# Fitting a helical minibinder to the strands and loops of ribosomal protein bL25

A surface made of β-strands and loops asks for several kinds of chemistry at once. Its valines and isoleucines offer nonpolar contact, its glycines and prolines offer little for a side chain to grip, and its acidic groups and exposed backbone give up water reluctantly unless a polar partner takes its place. That is the problem posed by this target, a bL25 domain-containing protein of the large ribosomal subunit from Actinomycetes.

The target sequence, which may be one domain of the full protein: MATHKLEAAARTGFGKGAARKLRRAERVPAVIYGPGIEPVHISLPGQETFLLLREPGVTFEISIDGADAVVVAPKQVQRDPITGFLEHVDLMPVKGE

The starting design, a 75-residue minibinder: QRLSPAQRGFRRFLEQYVGAGSPRLALRQYRVLARIARRQRPPSPEGRERRERDYAEGERLAAEAERELAEAERQ

In silico complex, binder last:
């Protein structure tokens, strides 16, 4: 199983205008779901994330705003049914290895 | 004795990492995620003080656990 490094940004804005800004910046919204904490909303680089998600069983070592990395796995991916582009990614922390 | 909501959340996060062999990594990841989640949610008028208290308690528990693990490793 391969773990790939991704740089993420914590999201500060939500709603329709915020999602449009992410699309213009070629970033995809994502959420990290952790048991016992509220969901963490981030953005990921769109093309890099798209390419990495082609690998089955991929995990990500994500640095959010330069903080210490968190290891996560994709749990659910939403794609545009016509274009195939990523619309949203759900992530979950996995044990560190 | 009954666990507080912060204690239950902290315990559940660590249980997801049971068997990883790196409880310090699990604690570090918990602290990173909790700090970001705490900042991202806009304040709700209801429950804000309890929510902030829960986050502060979780941070204290995680920081103490991390120090205890570091001390145990030196012995």
């Amino acid at each position: 199983m391969a773990t790939h490094k991704l740089e993420a940004a914590a999201r500060t804005g939500f709603g329709k205008g915020a999602a449009r800004k992410l699309r213009r910046a070629e970033r995809v919204p994502a959420v990290i779901y952790g048991p016992g904490i509220e969901p963490v909303h981030i953005s990921l680089p769109g093309q890099e994330t798209f390419l990495l998600l082609r690998e089955p069983g991929v995990t990500f070592e994500i640095s959010i705003d330069g903080a210490d990395a968190v290891v996560v796995a994709p749990k659910q991916v939403q794609r545009d049914p016509i274009t195939g582009f990523l619309e949203h990614v759900d992530l979950m922390p996995v044990k560190g290895e | 004795q009954r666990l507080s909501p912060a204690q239950r959340g902290f315990r559940r996060f660590l249980e997801q990492y049971v068997g990883a062999g790196s409880p310090r990594l699990a604690l570090r990841q918990y602290r990173v995620l909790a700090r970001i989640a705490r900042r991202q949610r806009p304040p709700s008028p209801e429950g804000r003080e309890r929510r902030e208290r829960d986050y502060a308690e979780g941070e204290r528990l995680a920081a103490e656990a991390e120090r205890e693990l570091a001390e145990a490793e030196r012995q």

All structures and outcomes here are model predictions, and none has been checked by experiment.

At the start, the binder's first helix lies along the target's Pro35 and its Pro93–Lys95 stretch. The second helix sets Leu33 among the target's Ile32, Ile37, Val40 and Val70, and the loop after it presents Gln40 to the target's backbone. The third helix reaches the target's Glu38 with Arg51 and Tyr55. Each round edits the binder and is compared with the working design, the best one so far.

## Around the target's Gly36 and Ile37

Round 1 tries Tyr30Trp/Ala34Met/Ala37Tyr, and the result is a poorer predicted binder. Beforehand, Tyr30 rests against the target's Ile37 and Ala37 against its Glu38, while Ala34 has no lasting partner. The variant cannot be placed reliably on the target. All three side chains grow on one face of the second helix, so crowding is plausible, but no single edit can be blamed. The starting design stays.

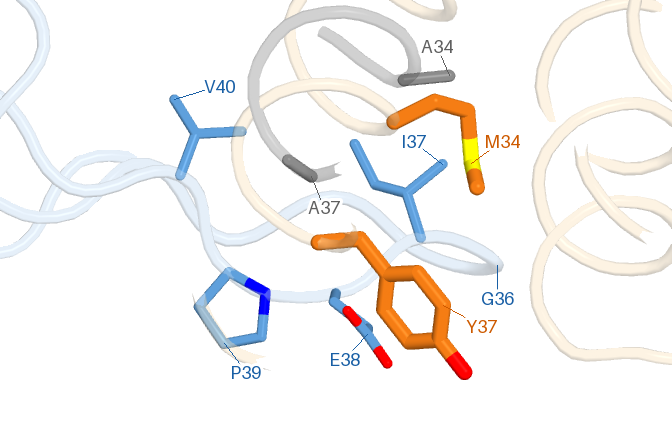
Ala37Tyr and Ala34Met, laid onto the earlier pose beside target residues Gly36 to Val40, with old side chains in gray, new ones in orange and the target's residues in blue. Here and below, any dashes link polar atoms that lie close in one sampled model; only those that persist from model to model count as bonds in the text.

Round 2 makes one edit in the first helix, Gly9Asn, which is predicted to be helpful. Glycine only grazes the target's Gly36, whereas asparagine settles against it. A small polar side chain probably suits this exposed stretch of backbone, and replacing a flexible glycine may also steady the helix. Asn9 enters the working design.

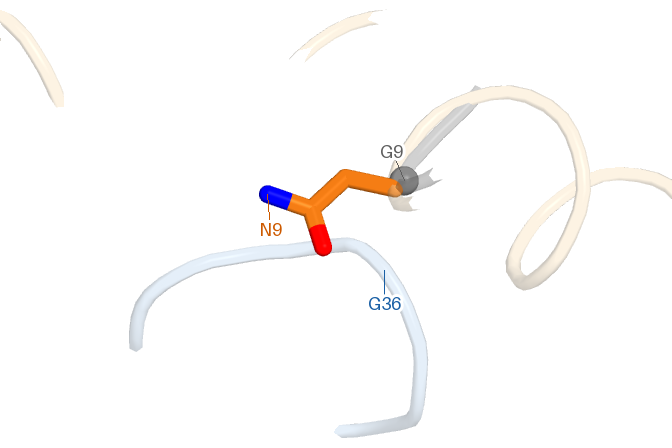
Gly9Asn next to the target's Gly36.

## The two ends of the site

With Leu25Asp/Gln40Asn in round 3, the modelled interaction gets weaker, and the edits are dropped. Position 25, early in the second helix, has no steady target contact as either residue. Asn40 keeps glutamine's hydrogen bonds to the backbone of the target's Arg11 and His41 but loses its contact with Phe14. The shorter reach may matter, as may adding an aspartate against an acidic surface.

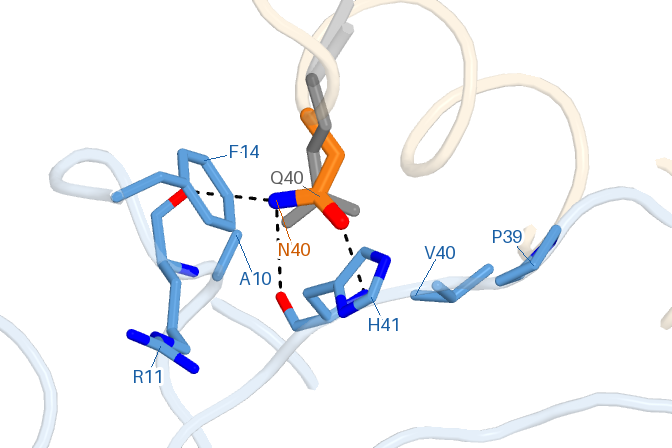
Gln40Asn among the target's Arg11, Phe14, Val40 and His41.

Round 4 combines Arg12Glu/Tyr17Phe/Leu25Arg and is predicted to be harmless, with no real gain. In the first helix, Glu12 lies against the target's Pro35 and Gly36 just as arginine does. Phe17 stays on the target's Val94 and Lys95 but gives up tyrosine's contact with Pro93 and its hydrogen bond to the Val94 backbone. Arg25 adds a hydrogen bond to the backbone of the target's Glu97. Gains and losses may be cancelling, and the working design is unchanged.

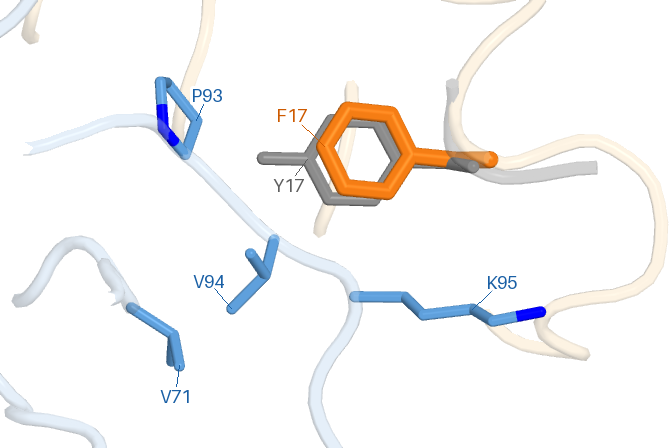
Tyr17Phe beside the target's Val71, Pro93, Val94 and Lys95.

Arg12Gly/Ala37Leu, in round 5, brings a large predicted loss and is discarded. The working design has Arg12 on the target's Pro35 and Gly36 and Ala37 on its Glu38, but the variant finds no dependable docking position. Glycine removes a contacting side chain and can loosen a helix, while leucine may be too bulky for alanine's space. Either could be responsible.

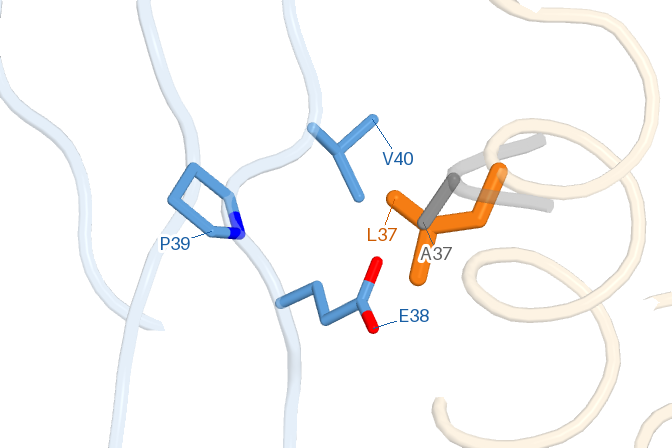
Ala37Leu near the target's Glu38, Pro39 and Val40.

In round 6, Leu25Ala/Gly58Ala/Glu68Arg gives a much poorer predicted binder and is also set aside. Its placement on the target becomes uncertain, although none of these residues has a steady target contact beforehand, so the contacts offer no explanation. Positions 58 and 68 are in the third helix, and an effect on the binder's own fold is possible.

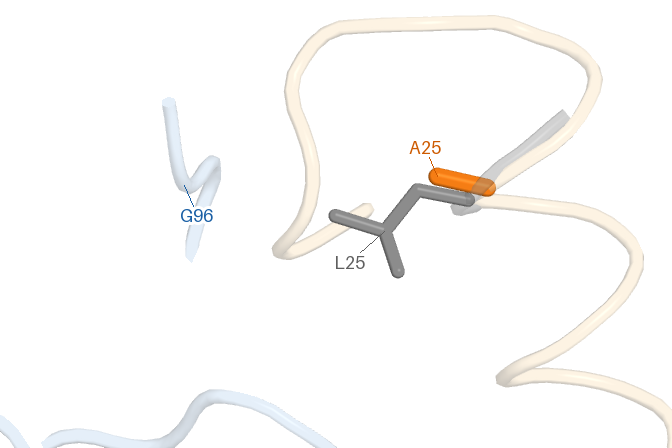
Leu25Ala near the target's Gly96.

## The Val40 strand and neighbouring Glu38

Round 7 introduces Gln7Glu/Ile36Val/Arg41Pro, and the modelled interaction gets stronger. Position 7 stays clear of the target. In the second helix, the smaller Val36 preserves isoleucine's contacts with the target's Val40 and Ile64. In the following loop, Arg41 by now only brushes the target's His41, whereas Pro41 sits against Phe14. Proline pairs well with aromatic rings and may stiffen the loop, though its share of the gain is not isolated. All three edits are carried forward.

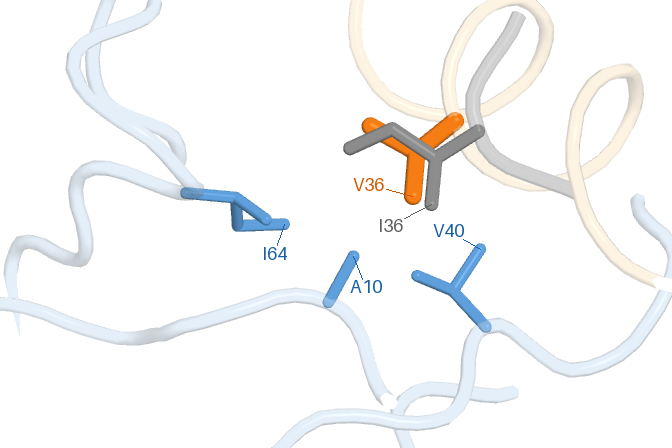
Ile36Val facing the target's Ala10, Val40 and Ile64.

Round 8's lone edit, Arg51Lys in the third helix, is predicted to be harmful. Both residues form a salt bridge with the target's Glu38, but only arginine also lies closely against it. Its broad, flat guanidinium group seems to supply a fit that charge alone does not. Arg51 stays.

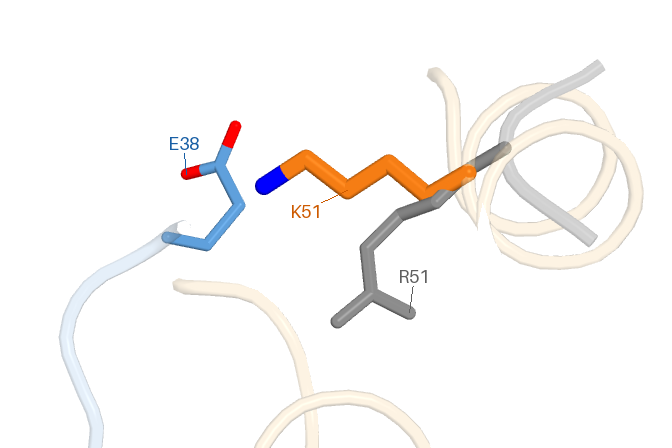
Arg51Lys opposite the target's Glu38.

For Phe13Ile/Tyr17Val/Tyr55Asn in round 9, the predicted loss is large. In the working design, Phe13 touches the target's Ile37 and Pro93, Tyr17 lies along Val94 and Lys95 and hydrogen bonds to the Val94 backbone, and Tyr55 both covers and hydrogen bonds to Glu38. The variant has no trustworthy bound arrangement. Smaller side chains probably cannot span these gaps, but the three effects are inseparable here. The aromatic residues are retained.

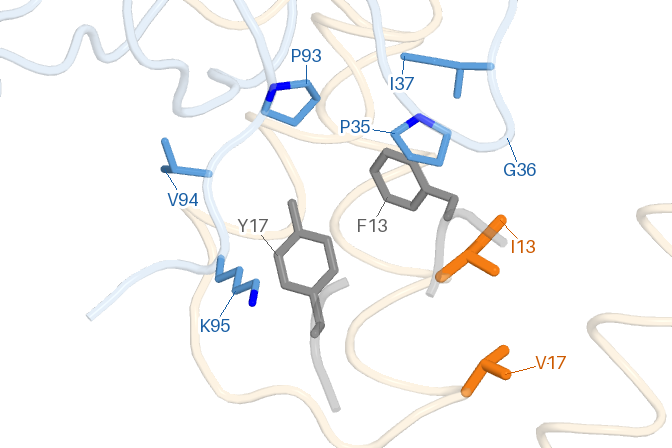
Tyr17Val and Phe13Ile, laid onto the earlier pose near the target's Pro35, Ile37, Pro93, Val94 and Lys95.

Round 10 tests Tyr30Asp/Gln40Asp, and the modelled interaction gets far weaker, so neither edit is kept. Again the binder cannot be positioned with confidence. Aspartate is a poor substitute for a ring lying on the target's Ile37. At position 40 it is shorter than glutamine and cannot donate a side-chain hydrogen bond to the backbone around the target's Arg11 and His41. Both mismatches could contribute.

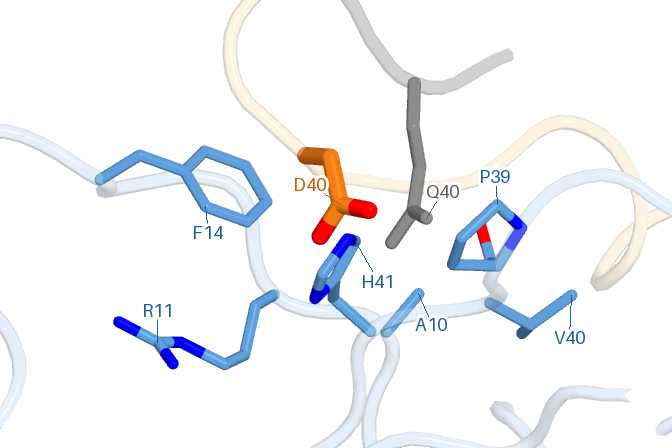
Gln40Asp, laid onto the earlier pose among the target's Arg11, Phe14, Val40 and His41.

## The polar contacts at the rim

Asn9Leu/Arg12Gln/Arg28Leu makes round 11 a much poorer predicted binder, and the working design stands. Before the edits, Asn9 meets the target's Gly36, Arg12 meets its Pro35, and Arg28 in the second helix just reaches its Asp68. Afterwards no reliable complex emerges. Losing two positive charges beside acidic loops may be costly, and leucine may suit these exposed positions badly.

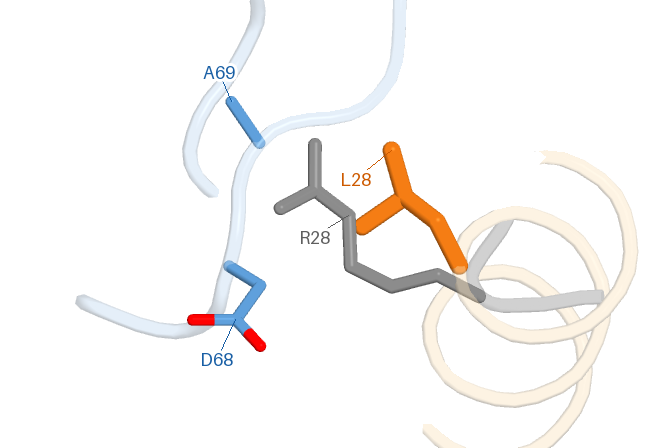
Arg28Leu, laid onto the earlier pose beside the target's Asp68 and Ala69.

Round 12 changes only Gln16Met, in the first helix, and predicted binding is essentially unchanged. Methionine keeps glutamine's contact with the target's Pro35 and extends to Pro93. The extra nonpolar contact brings no clear benefit, so Gln16 remains for this step.

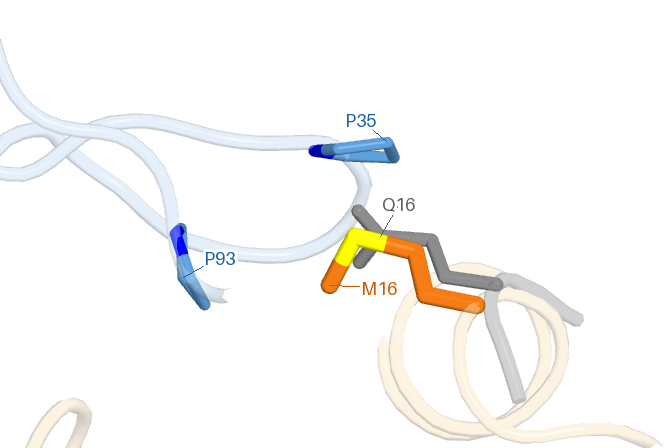
Gln16Met with the target's Pro35 and Pro93.

Gln40Val, alone in round 13, is predicted to be very harmful and is not adopted. Valine touches the target's Ala10, but glutamine's hydrogen bonds to the Arg11 and His41 backbone disappear. The disturbance spreads: the binder's Leu33 leaves the target's Val40, Pro41 leaves Phe14, and Tyr55 shifts its hydrogen bond from the side chain of Glu38 to its backbone. This suggests that Gln40 holds the surrounding interface in register. Asparagine and aspartate appear here only alongside other edits, but those predicted losses also fit a need for glutamine's length and amide together.

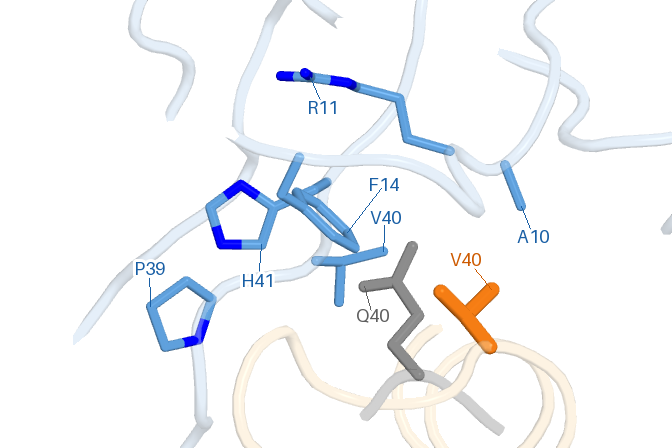
Gln40Val among the target's Ala10, Arg11, Phe14 and His41.

Round 14 pairs Gln16His/Leu25Arg for a predicted gain. His16 rests on the target's Pro35, as glutamine does. Arg25 comes lightly within reach of the target's Val71, Gly96 and Glu97, where leucine has no steady partner. Elsewhere, the binder's Tyr17 gains a backbone-to-backbone hydrogen bond with the target's Gly96, while Phe13 loses touch with Pro93. Arginine may help draw in the target's acidic tail, but it is also part of the neutral round 4, so the credit belongs to the pair. Both join the working design.

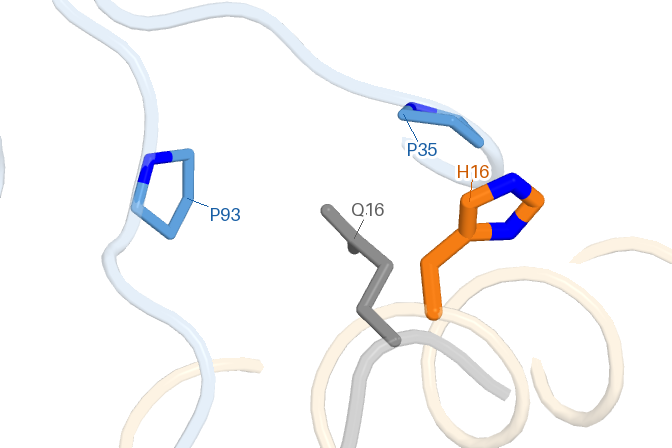
Gln16His with the target's Pro35 and Pro93.

## The Pro35–Pro39 loop and the third helix

In round 15, Ala37Arg/Arg51Tyr makes the modelled interaction much weaker and is rejected. Where alanine only skims the target, Arg37 presses against Glu38 and Val40 and hydrogen bonds to the Pro39 backbone. Tyr51, however, forfeits the salt bridge and hardly reaches Glu38. The binder's Tyr55 also loses its hold on Glu38, and Leu33 comes off the target's Ile37, although Tyr17 picks up Val94. The new contacts apparently cannot make up for the established ones.

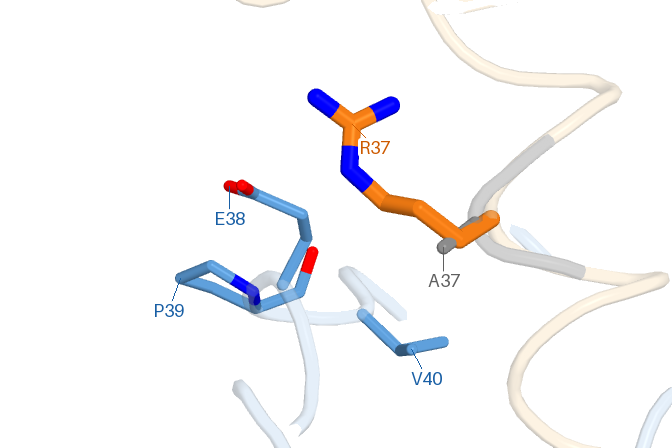
Ala37Arg against the target's Glu38, Pro39 and Val40.

Round 16, Arg12Phe/Ala20Ile/Arg25Ser, produces a large predicted loss and is not carried forward. Phe12 keeps arginine's contacts with the target's Pro35 and Gly36. Ile20, in the binder's first loop, and Ser25 both lose their predecessors' light contacts around the target's Gly96 and Glu97, and the backbone hydrogen bond from Tyr17 to Gly96 goes too. A looser grip on the tail and the removal of two positive charges are both possible causes.

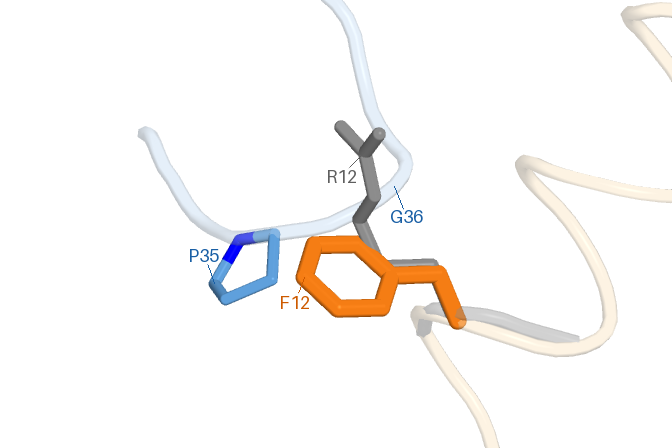
Arg12Phe beside the target's Pro35 and Gly36.

Round 17 takes Glu68Arg by itself, and it yields a poorer predicted binder. Neither residue has a steady target contact at this third-helix position. Elsewhere, Tyr17 gains contact with the target's Val94 and Arg51 settles closer on Glu38, which does not account for the result. Glu68 stays, and extra positive charge is evidently not favored everywhere.

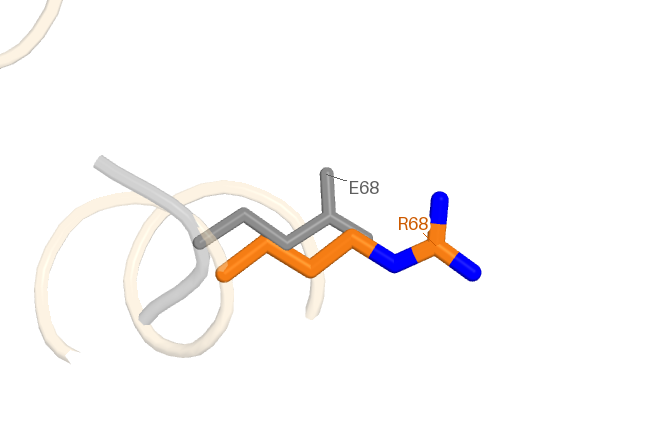
Glu68Arg, with no target residue close enough to be drawn.

Round 18 isolates Arg12Glu, and the edit is predicted to be harmful. Glutamate touches the target's Pro35 and Gly36 just as arginine does, so the contacts leave the difference unexplained. Repulsion from the acidic surface is a reasonable guess, and the accompanying edits in round 4 may have masked such a cost. Arg12 is kept.

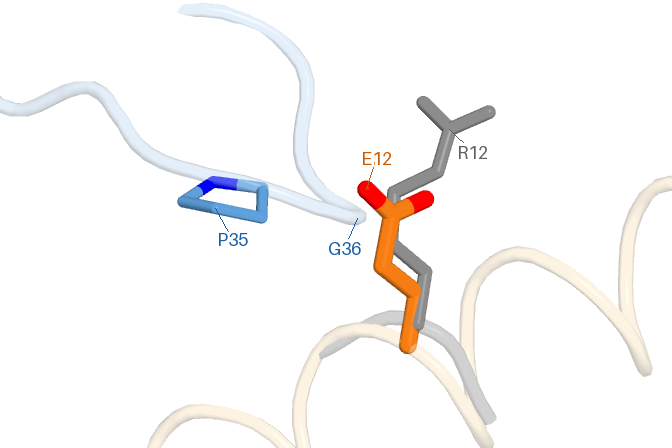
Arg12Glu beside the target's Pro35 and Gly36.

## What this target wants from a binder

The best design overall is the one from round 14, carrying Gln7Glu/Gly9Asn/Gln16His/Leu25Arg/Ile36Val/Arg41Pro. It is a far better predicted binder than the start, and its interface is modelled with confidence.

The final sequence: QRLSPAERNFRRFLEHYVGAGSPRRALRQYRVLARVARRQPPPSPEGRERRERDYAEGERLAAEAERELAEAERQ

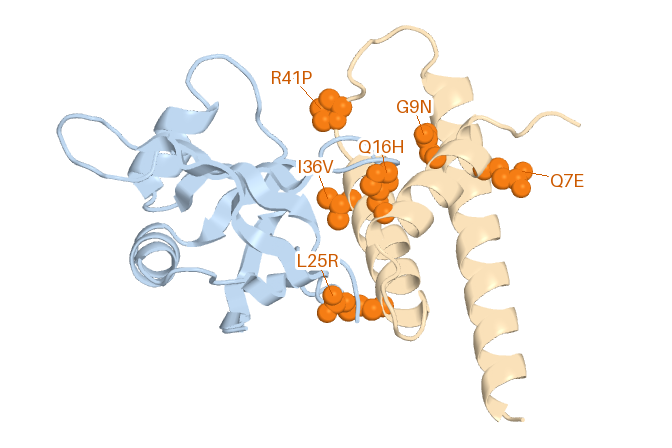
The final complex, with the target in pale blue, the binder in pale orange and the side chains that differ from the start as orange spheres.

The predictions favor a nonpolar centre, with the binder's Leu33 among the target's Ile32, Ile37, Val40 and Val70, flanked by Val32 and Val36. Aromatic residues at binder positions 13, 17 and 30 cover the target's Ile37 and nearby prolines, though they are changed only in combined edits.

The clearest preferences are polar: Gln40 for the backbone of the target's Arg11 and His41, Arg51 alongside Tyr55 for its Glu38, and asparagine over glycine at position 9 for its Gly36. Arginine is favored over glutamate at position 12, while position 16 is more tolerant. At the edges, the best design sets Pro41 on the target's Phe14, Arg28 and Arg39 by its Asp68 and Asp65, and Arg25 near its acidic tail.

The predictions argue against replacing Gln40 with a short or nonpolar side chain, weakening the hold on the target's Glu38, or stripping arginines from the rim. Bulk at binder position 37 is also suspect, since every variant that enlarges it is a poorer predicted binder, albeit always with other edits present.